# A nanobody against 6-carboxy-5,6,7,8-tetrahydropterin synthase

The nanobody covers a surface formed by a helix, the loop that follows it and the C-terminal stretch of 6-carboxy-5,6,7,8-tetrahydropterin synthase from Bacteria candidate phyla. The sequence shown may be a single domain of the protein.

Target: MAEIGTIQRFRASHGKDNHEHDFKVVVVLGGPIDNDTGYVSGVDHHDLIDKLKQILGKLEDQNLNQILKDDGSKSSGMESIATYVLKRLLPDLPSLKLVKVWETDDRYAIIYPGDIGNV

Starting nanobody: QVQLQESGGGLVQAGGSLRLSCTYSGQTSNIYALGWFRQAPGKERETVATIFIKDGTTQYADAVKGRFTISRDNAKDTVYLEMNSLKPEDTAVYYCASYYFDSDGNPAINWGQGTQVTVSS

In silico complex, binder last:
């Protein structure tokens, strides 16, 4: 089992006071190395980056409160951002292991596919 | 191992509707999402719709938003794809899929055999 990951950043506002943050988003895929391509789970790293950038582009410079509420979240915290990203990556990337979101240099949340809904 | 059985495919006129069904059985406790994929001749398999087990939320490919609906019946261990306003571009083999964690905790996907949907113009 091998892993591949990428990091992308976006700026947005959230919370009761609409504070802006430079969020850091880490995505990790895991799986066997594909014999034909040599990539983890056959996923080209550039394609992974492009998919993540498309998702984050919808969040860039936005107030996240309504976007995340419309996505089914009760809050606009790091957990909700990670869930939003994970739900949009997982259908095309079934080898997705986790999404990690940093709000500041010292605070983060990690969401796994099994954490969606917690039921 | 999870077993997946699709049904409901067929030939339909453009603008028509079909409902696909997929019954899942076996070791289902590790499934966290179910979905439909499709593969047209000469193209790669692509996602169509996904439903997350715990909260029931859904994701759709842009090409099918507003026309297709994924749903699940827990009592029957069945996932459905309601397809409306069908277009010739929707012609493909449709595959049911289960997203699960294997015994090592790693993400994995399991596929059904597929059901043919043909939309005539």

The target's helix presents Lys87, Arg88, Leu90 and Pro91, and the loop carries Pro94 and Ser95. Pro113, Gly114, Ile116, Gly117 and Asn118 form the C-terminal part of the site. Numbering runs sequentially along each chain, without an antibody scheme.

All structures and binding outcomes here are computed by a prediction model rather than measured. Each candidate is built on and compared with the template, the best design so far. Mutations are always in the nanobody.

## 1. Ile53→Val and Asp104→Tyr

Neither Ile53 in CDR2 nor Asp104 in CDR3 holds a steady contact with the target. With both mutated, computed binding goes down sharply, and the model cannot place the nanobody with confidence. The contacts do not explain this, and neither mutation can be singled out.

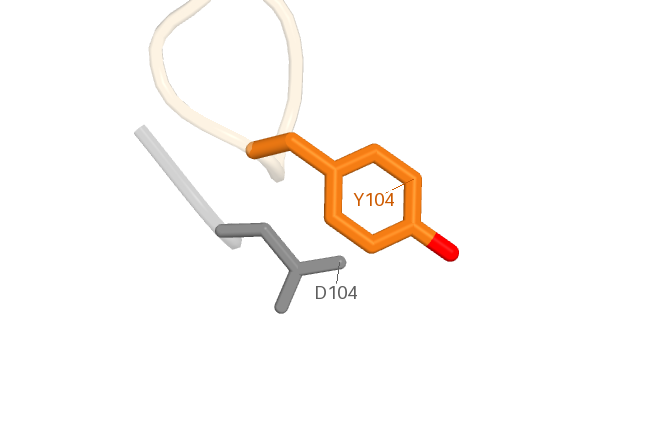
Asp104→Tyr, with the old side chain gray and the new one orange; no target residue (blue in the close-ups) is near enough to be drawn. These views use one predicted model apiece and draw its polar contacts as dashes; a bond that most other predictions lack is treated as absent in the text.

## 2. Pro107→Glu

Pro107 in CDR3 rests against the target's Ser95 and Lys97. The mutation sends computed binding far down and leaves no reliable pose. Glutamate might have paired with Lys97, but proline's ring restricts the backbone, and that restraint may be what shapes the loop for this surface.

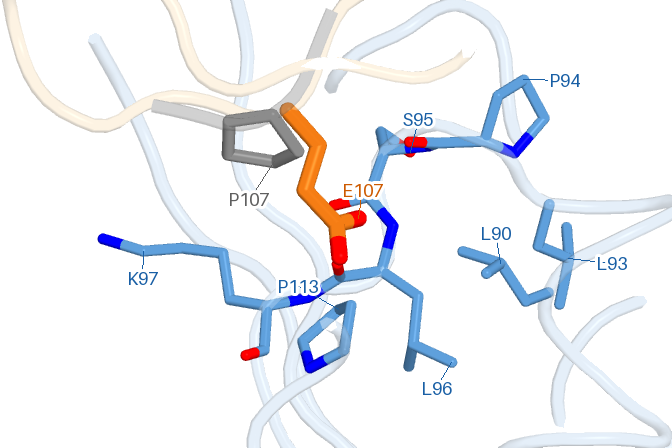
Pro107→Glu, overlaid on the template's pose near target Pro94, Ser95, Leu96 and Lys97.

## 3. Phe52→Asp

Phe52 in CDR2 lies against the target's Lys87, Leu90 and Ile116. Computed binding drops steeply, with no convincing placement of the candidate. Despite the nearby lysine, the patch is largely hydrocarbon, and a short carboxylate would probably cover it poorly while being costly to strip of water.

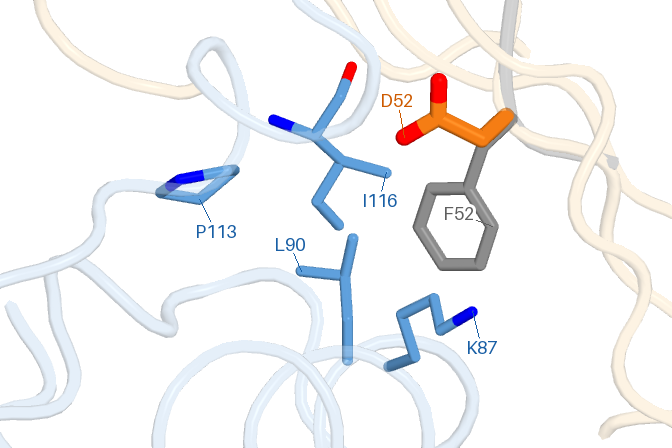
Phe52→Asp, overlaid on the template's pose beside target Lys87, Leu90 and Ile116.

## 4. Tyr99→Ser

Tyr99 in CDR3 packs against the target's Leu90, Pro91 and Pro94 and hydrogen-bonds to the Pro91 backbone. Serine brings a large fall in computed binding, and the pose becomes uncertain. It keeps a hydroxyl but is presumably too short to make the same bond or cover the prolines.

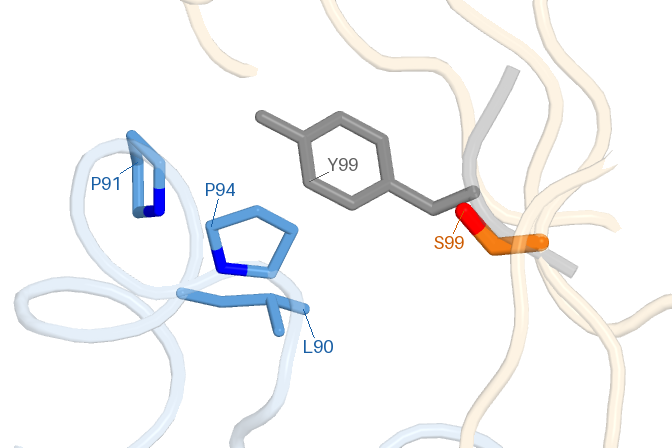
Tyr99→Ser with target Leu90, Pro91 and Pro94.

## 5. Lys54→Tyr and Gln59→Trp

In CDR2, Lys54 touches the target's Gly117 and Asn118, while Gln59 meets Lys87 and Arg88. Computed binding goes down a long way, and no dependable complex emerges. Bulky rings may fit badly where flexible polar chains sat, though either mutation could be responsible.

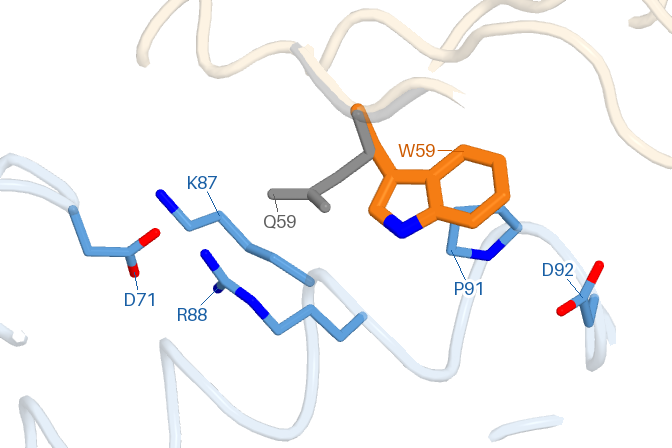
Gln59→Trp, overlaid on the template's pose among target Asp71, Lys87, Arg88, Pro91 and Asp92.

## 6. Tyr99→Phe

This mutation removes only the hydroxyl from Tyr99, which sits on the target's Leu90, Pro91 and Pro94. Computed binding falls heavily, and the model finds no pose it trusts. A ring alone appears insufficient, most likely because the hydrogen bond to the Pro91 backbone helps fix it in place.

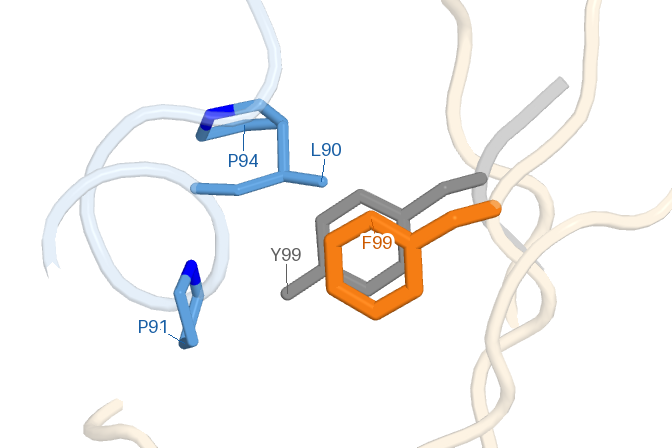
Tyr99→Phe with target Leu90, Pro91 and Pro94.

## 7. Lys54→Thr and Gln59→Glu

Lys54 borders the target's Gly117 and Asn118, and Gln59 lies along Lys87 and Arg88. The pair takes computed binding down. Thr54 hydrogen-bonds to the Ile116 backbone. Glu59 keeps the glutamine's packing and forms a salt bridge with Arg88, but also comes close to the target's Asp71. Repulsion there may outweigh the bridge, although the effect of Thr54 cannot be separated out.

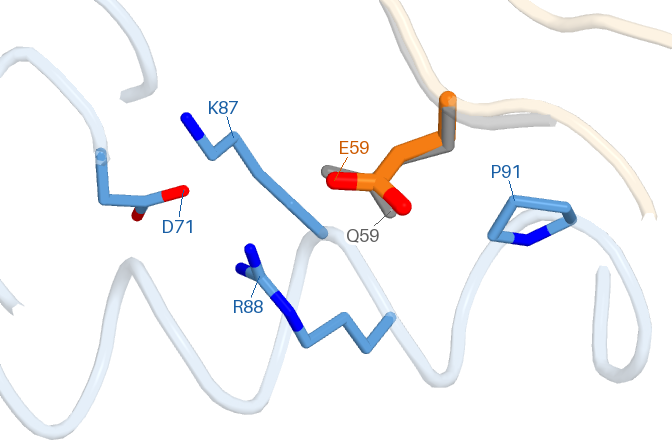
Gln59→Glu with target Asp71, Lys87, Arg88 and Pro91.

## 8. Ile53→Thr and Phe101→Leu

Ile53 has no lasting target contact, while Phe101 in CDR3 leans on the target's Pro113 and Gly114. Computed binding goes up, and this candidate becomes the template with both mutations.

Thr53 only grazes target residues 116 to 118, and Leu101 meets Val119. Nearby, Lys54 gains hydrogen bonds to the backbones of the target's Asp115 and Ile116. The nanobody's Asp55 trades its contact with Gly117 for a salt bridge to Lys87, and Phe52 loses touch with Leu90. The gain may come from CDR2 settling differently, but it cannot be assigned to one mutation.

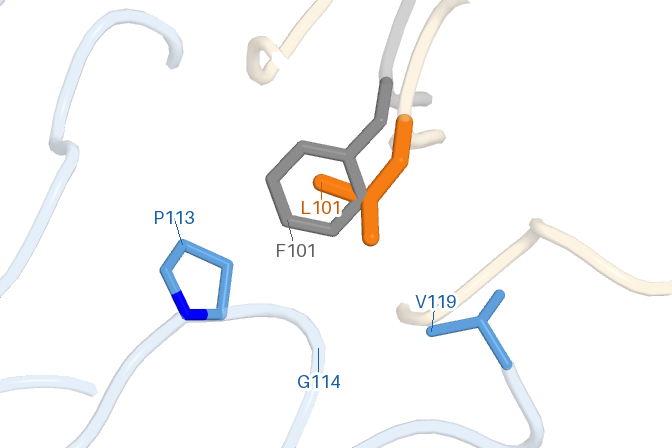
Phe101→Leu with target Pro113, Gly114 and Val119.

## 9. Tyr32→Arg

Tyr32 in CDR1 covers the target's Leu90 and Pro113. With arginine, computed binding goes down markedly and the nanobody has no well-defined position. A flexible, charged chain is probably a poor substitute for a flat ring on these nonpolar residues.

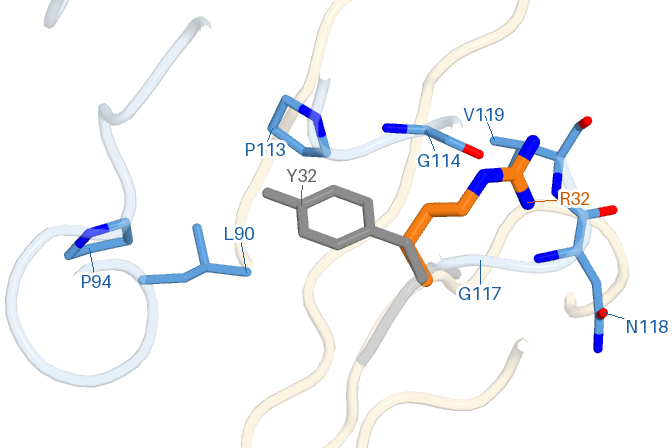
Tyr32→Arg, overlaid on the template's pose near target Leu90, Pro113 and Gly114.

## 10. Ser29→Val and Tyr99→Phe

Ser29 in CDR1 just brushes the target's Asn118 and Val119, and Tyr99 still packs on Leu90, Pro91 and Pro94 with its bond to the Pro91 backbone. Computed binding ends far below the template's, without a credible pose. Phe99 alone did the same in candidate 6, so the missing hydroxyl is the likely cause and little can be said about Val29.

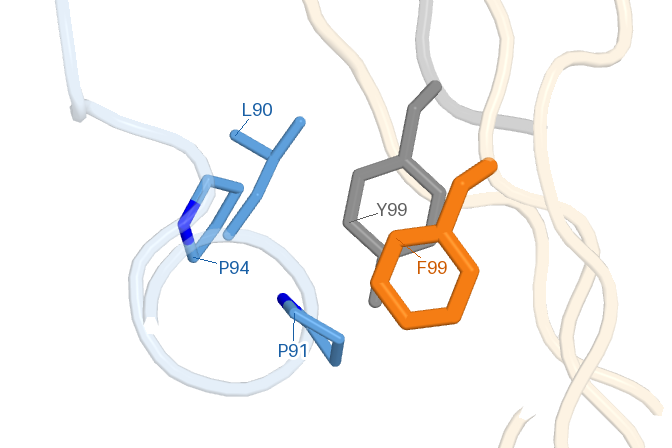
Tyr99→Phe beside target Leu90, Pro91 and Pro94.

## 11. Lys54→Asn

Lys54 now touches the target's Ile116 and Gly117 and hydrogen-bonds to the backbones of Asp115 and Ile116. Computed binding holds about level, so the template keeps lysine. Asn54 bonds to the Ile116 backbone, and Phe52 regains Leu90. The position seems to need neither lysine's charge nor its length.

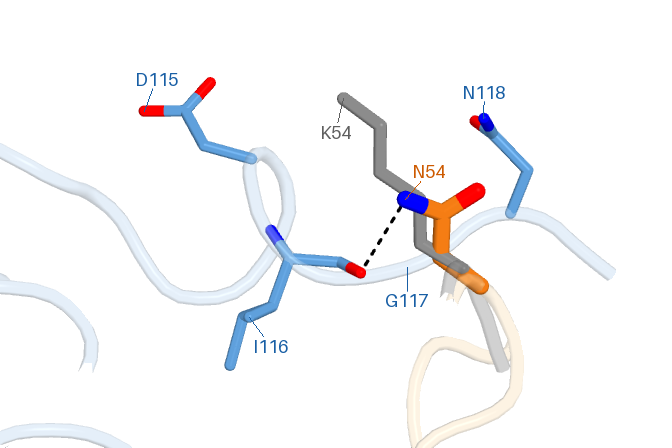
Lys54→Asn with target Asp115, Ile116, Gly117 and Asn118.

## 12. Leu101→Thr and Pro107→Met

In CDR3, Leu101 touches the target's Val119 and Pro107 touches Lys97. A large drop in computed binding follows. Thr101 makes no steady contact, and Met107 lies against Pro113 instead of Lys97. Lys54 loses its hold on Asp115 and Ile116, while Asp55 returns to Gly117. Together with candidate 2, this casts suspicion on removing the proline, but Thr101 may contribute.

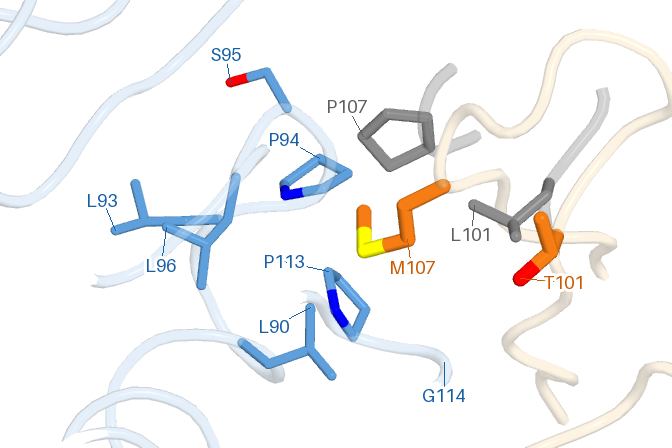
Pro107→Met and Leu101→Thr with target Leu90, Pro94, Ser95, Pro113 and Gly114.

## 13. Leu101→Gly

This mutation removes the side chain of Leu101, which rests on the target's Val119. Computed binding goes up, and Gly101 passes into the template.

Glycine itself has no steady target contact. Elsewhere, Tyr32 extends onto Gly114, Phe52 recovers Leu90 and Gln59 reaches Pro91, although Lys54 gives up its hydrogen bonds to Asp115 and Ile116. Less bulk or a freer backbone at position 101 plausibly lets other residues seat better.

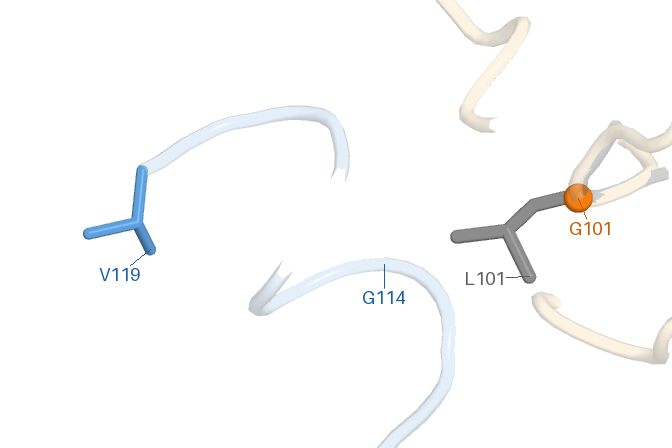
Leu101→Gly with target Gly114 and Val119.

## 14. Tyr32→Leu

Tyr32 now spans the target's Leu90, Pro113 and Gly114. Leucine drives computed binding down substantially. Of those partners it keeps only Pro113. Phe52 also loses Leu90, Gln59 loses Pro91 and Pro107 loses Lys97, though Gln59 gains a hydrogen bond to the Lys87 backbone. Being nonpolar is apparently not enough: tyrosine's reach and flat face may steady the wider interface.

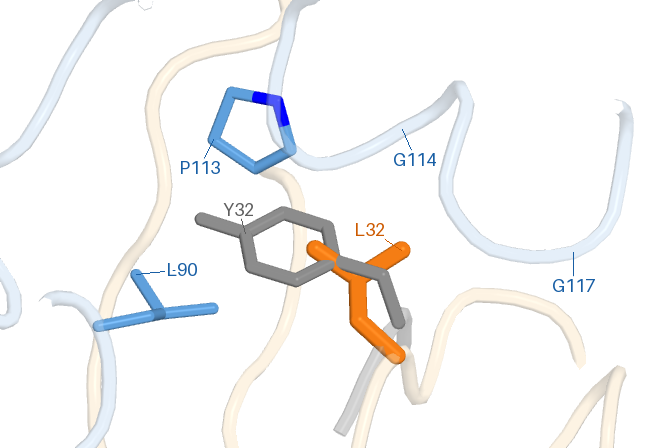
Tyr32→Leu with target Leu90, Pro113, Gly114 and Gly117.

## 15. Ser29→Asn

Ser29 makes no regular contact with the target in this template. Computed binding is essentially unchanged, and serine stays. Asn29 also remains clear of the target, as might be expected of a polar exchange outside the interface.

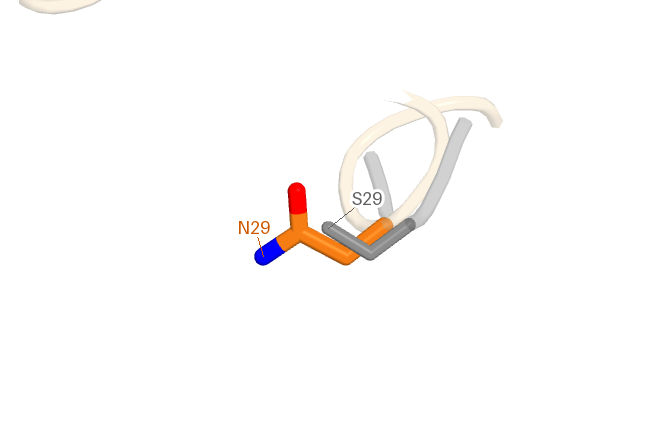
Ser29→Asn, with no target residue near enough to be drawn.

## 16. Phe52→Asp

Phe52 again contacts the target's Lys87, Leu90 and Ile116, now in the template carrying Thr53 and Gly101. Computed binding goes down severely, and the pose is unresolved. The agreement with candidate 3 suggests that this patch needs nonpolar cover in either background.

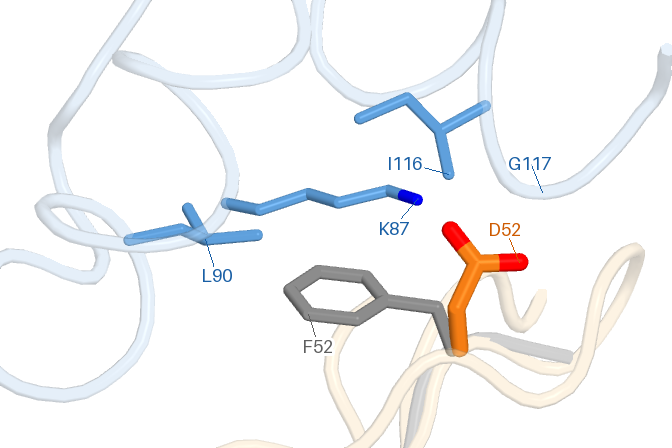
Phe52→Asp, overlaid on the template's pose beside target Lys87, Leu90, Ile116 and Gly117.

## 17. Tyr32→Gln and Lys54→Gln

Tyr32 covers the target's Leu90, Pro113 and Gly114, and Lys54 runs along Ile116, Gly117 and Asn118. Together the mutations bring computed binding far down. Gln32 keeps Pro113 and Gly114 but misses Leu90, Gln54 touches only Ile116, and Gln59 slips off Pro91. Position 32 is the likelier cause, since its other replacements fare badly and position 54 tolerates asparagine, but neither glutamine is tested alone.

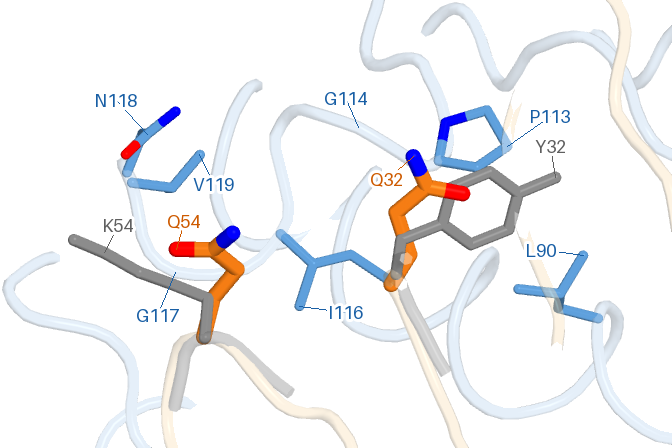
Tyr32→Gln and Lys54→Gln with target Leu90, Pro113, Gly114, Ile116, Gly117 and Asn118.

## 18. Tyr99→Trp

Tyr99 retains its packing on the target's Leu90, Pro91 and Pro94 and its bond to the Pro91 backbone. Computed binding goes down, though less drastically than with serine or phenylalanine. Trp99 packs on the same residues but hydrogen-bonds to the Leu90 backbone, while Phe52 loses Leu90 and Gln59 loses Pro91. A ring bearing a donor seems to preserve part of tyrosine's role, but the larger indole may displace its neighbors.

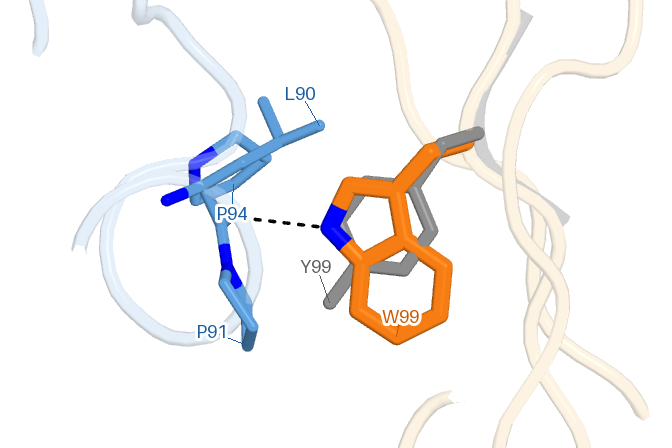
Tyr99→Trp with target Leu90, Pro91 and Pro94.

## What this target wants from a binder

The best design is candidate 13, which differs from the start by Ile53→Thr and Phe101→Gly. Its computed binding is far higher than the starting nanobody's, and its modelled interface is moderately confident.

Final nanobody: QVQLQESGGGLVQAGGSLRLSCTYSGQTSNIYALGWFRQAPGKERETVATIFTKDGTTQYADAVKGRFTISRDNAKDTVYLEMNSLKPEDTAVYYCASYYGDSDGNPAINWGQGTQVTVSS

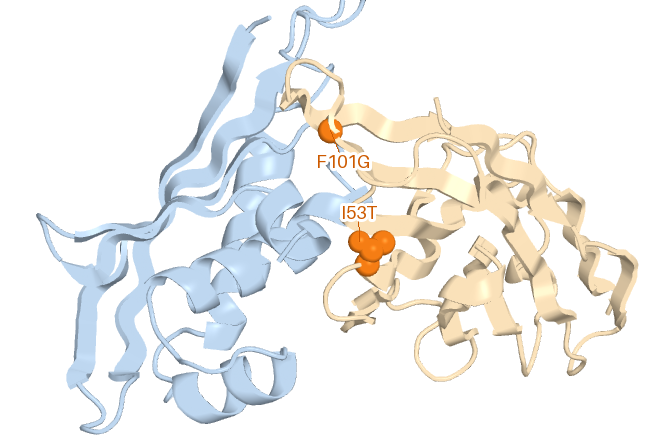
The final complex, with the target pale blue, the nanobody pale orange and the side chains that differ from the start as orange spheres.

The predictions favor aromatic cover around the target's Leu90. Tyr32 bridges it to Pro113 and Gly114, Phe52 to Lys87 and Ile116, and Tyr99 to Pro91 and Pro94. Position 99 appears to need both a ring and a hydrogen-bond donor, with tyrosine the best fit tried. In CDR3, the model also prefers proline at 107, against target residues 95 to 97, and glycine over leucine at 101.

Polar residues line the edge. The nanobody's Asp55 forms a salt bridge with Lys87, Thr57 hydrogen-bonds to the same lysine, and framework Thr47 bonds to Asp92 and the Pro91 backbone. None of these is tested by mutation. Positions 29 and 54 accept asparagine with little predicted change.

The predictions argue against a carboxylate at 52, arginine or leucine at 32, and removing the hydroxyl at 99. More tentatively, because the evidence comes from paired mutations, they disfavor large rings at 54 and 59 and an acid at 59, where a salt bridge to the target's Arg88 brings the charge close to Asp71.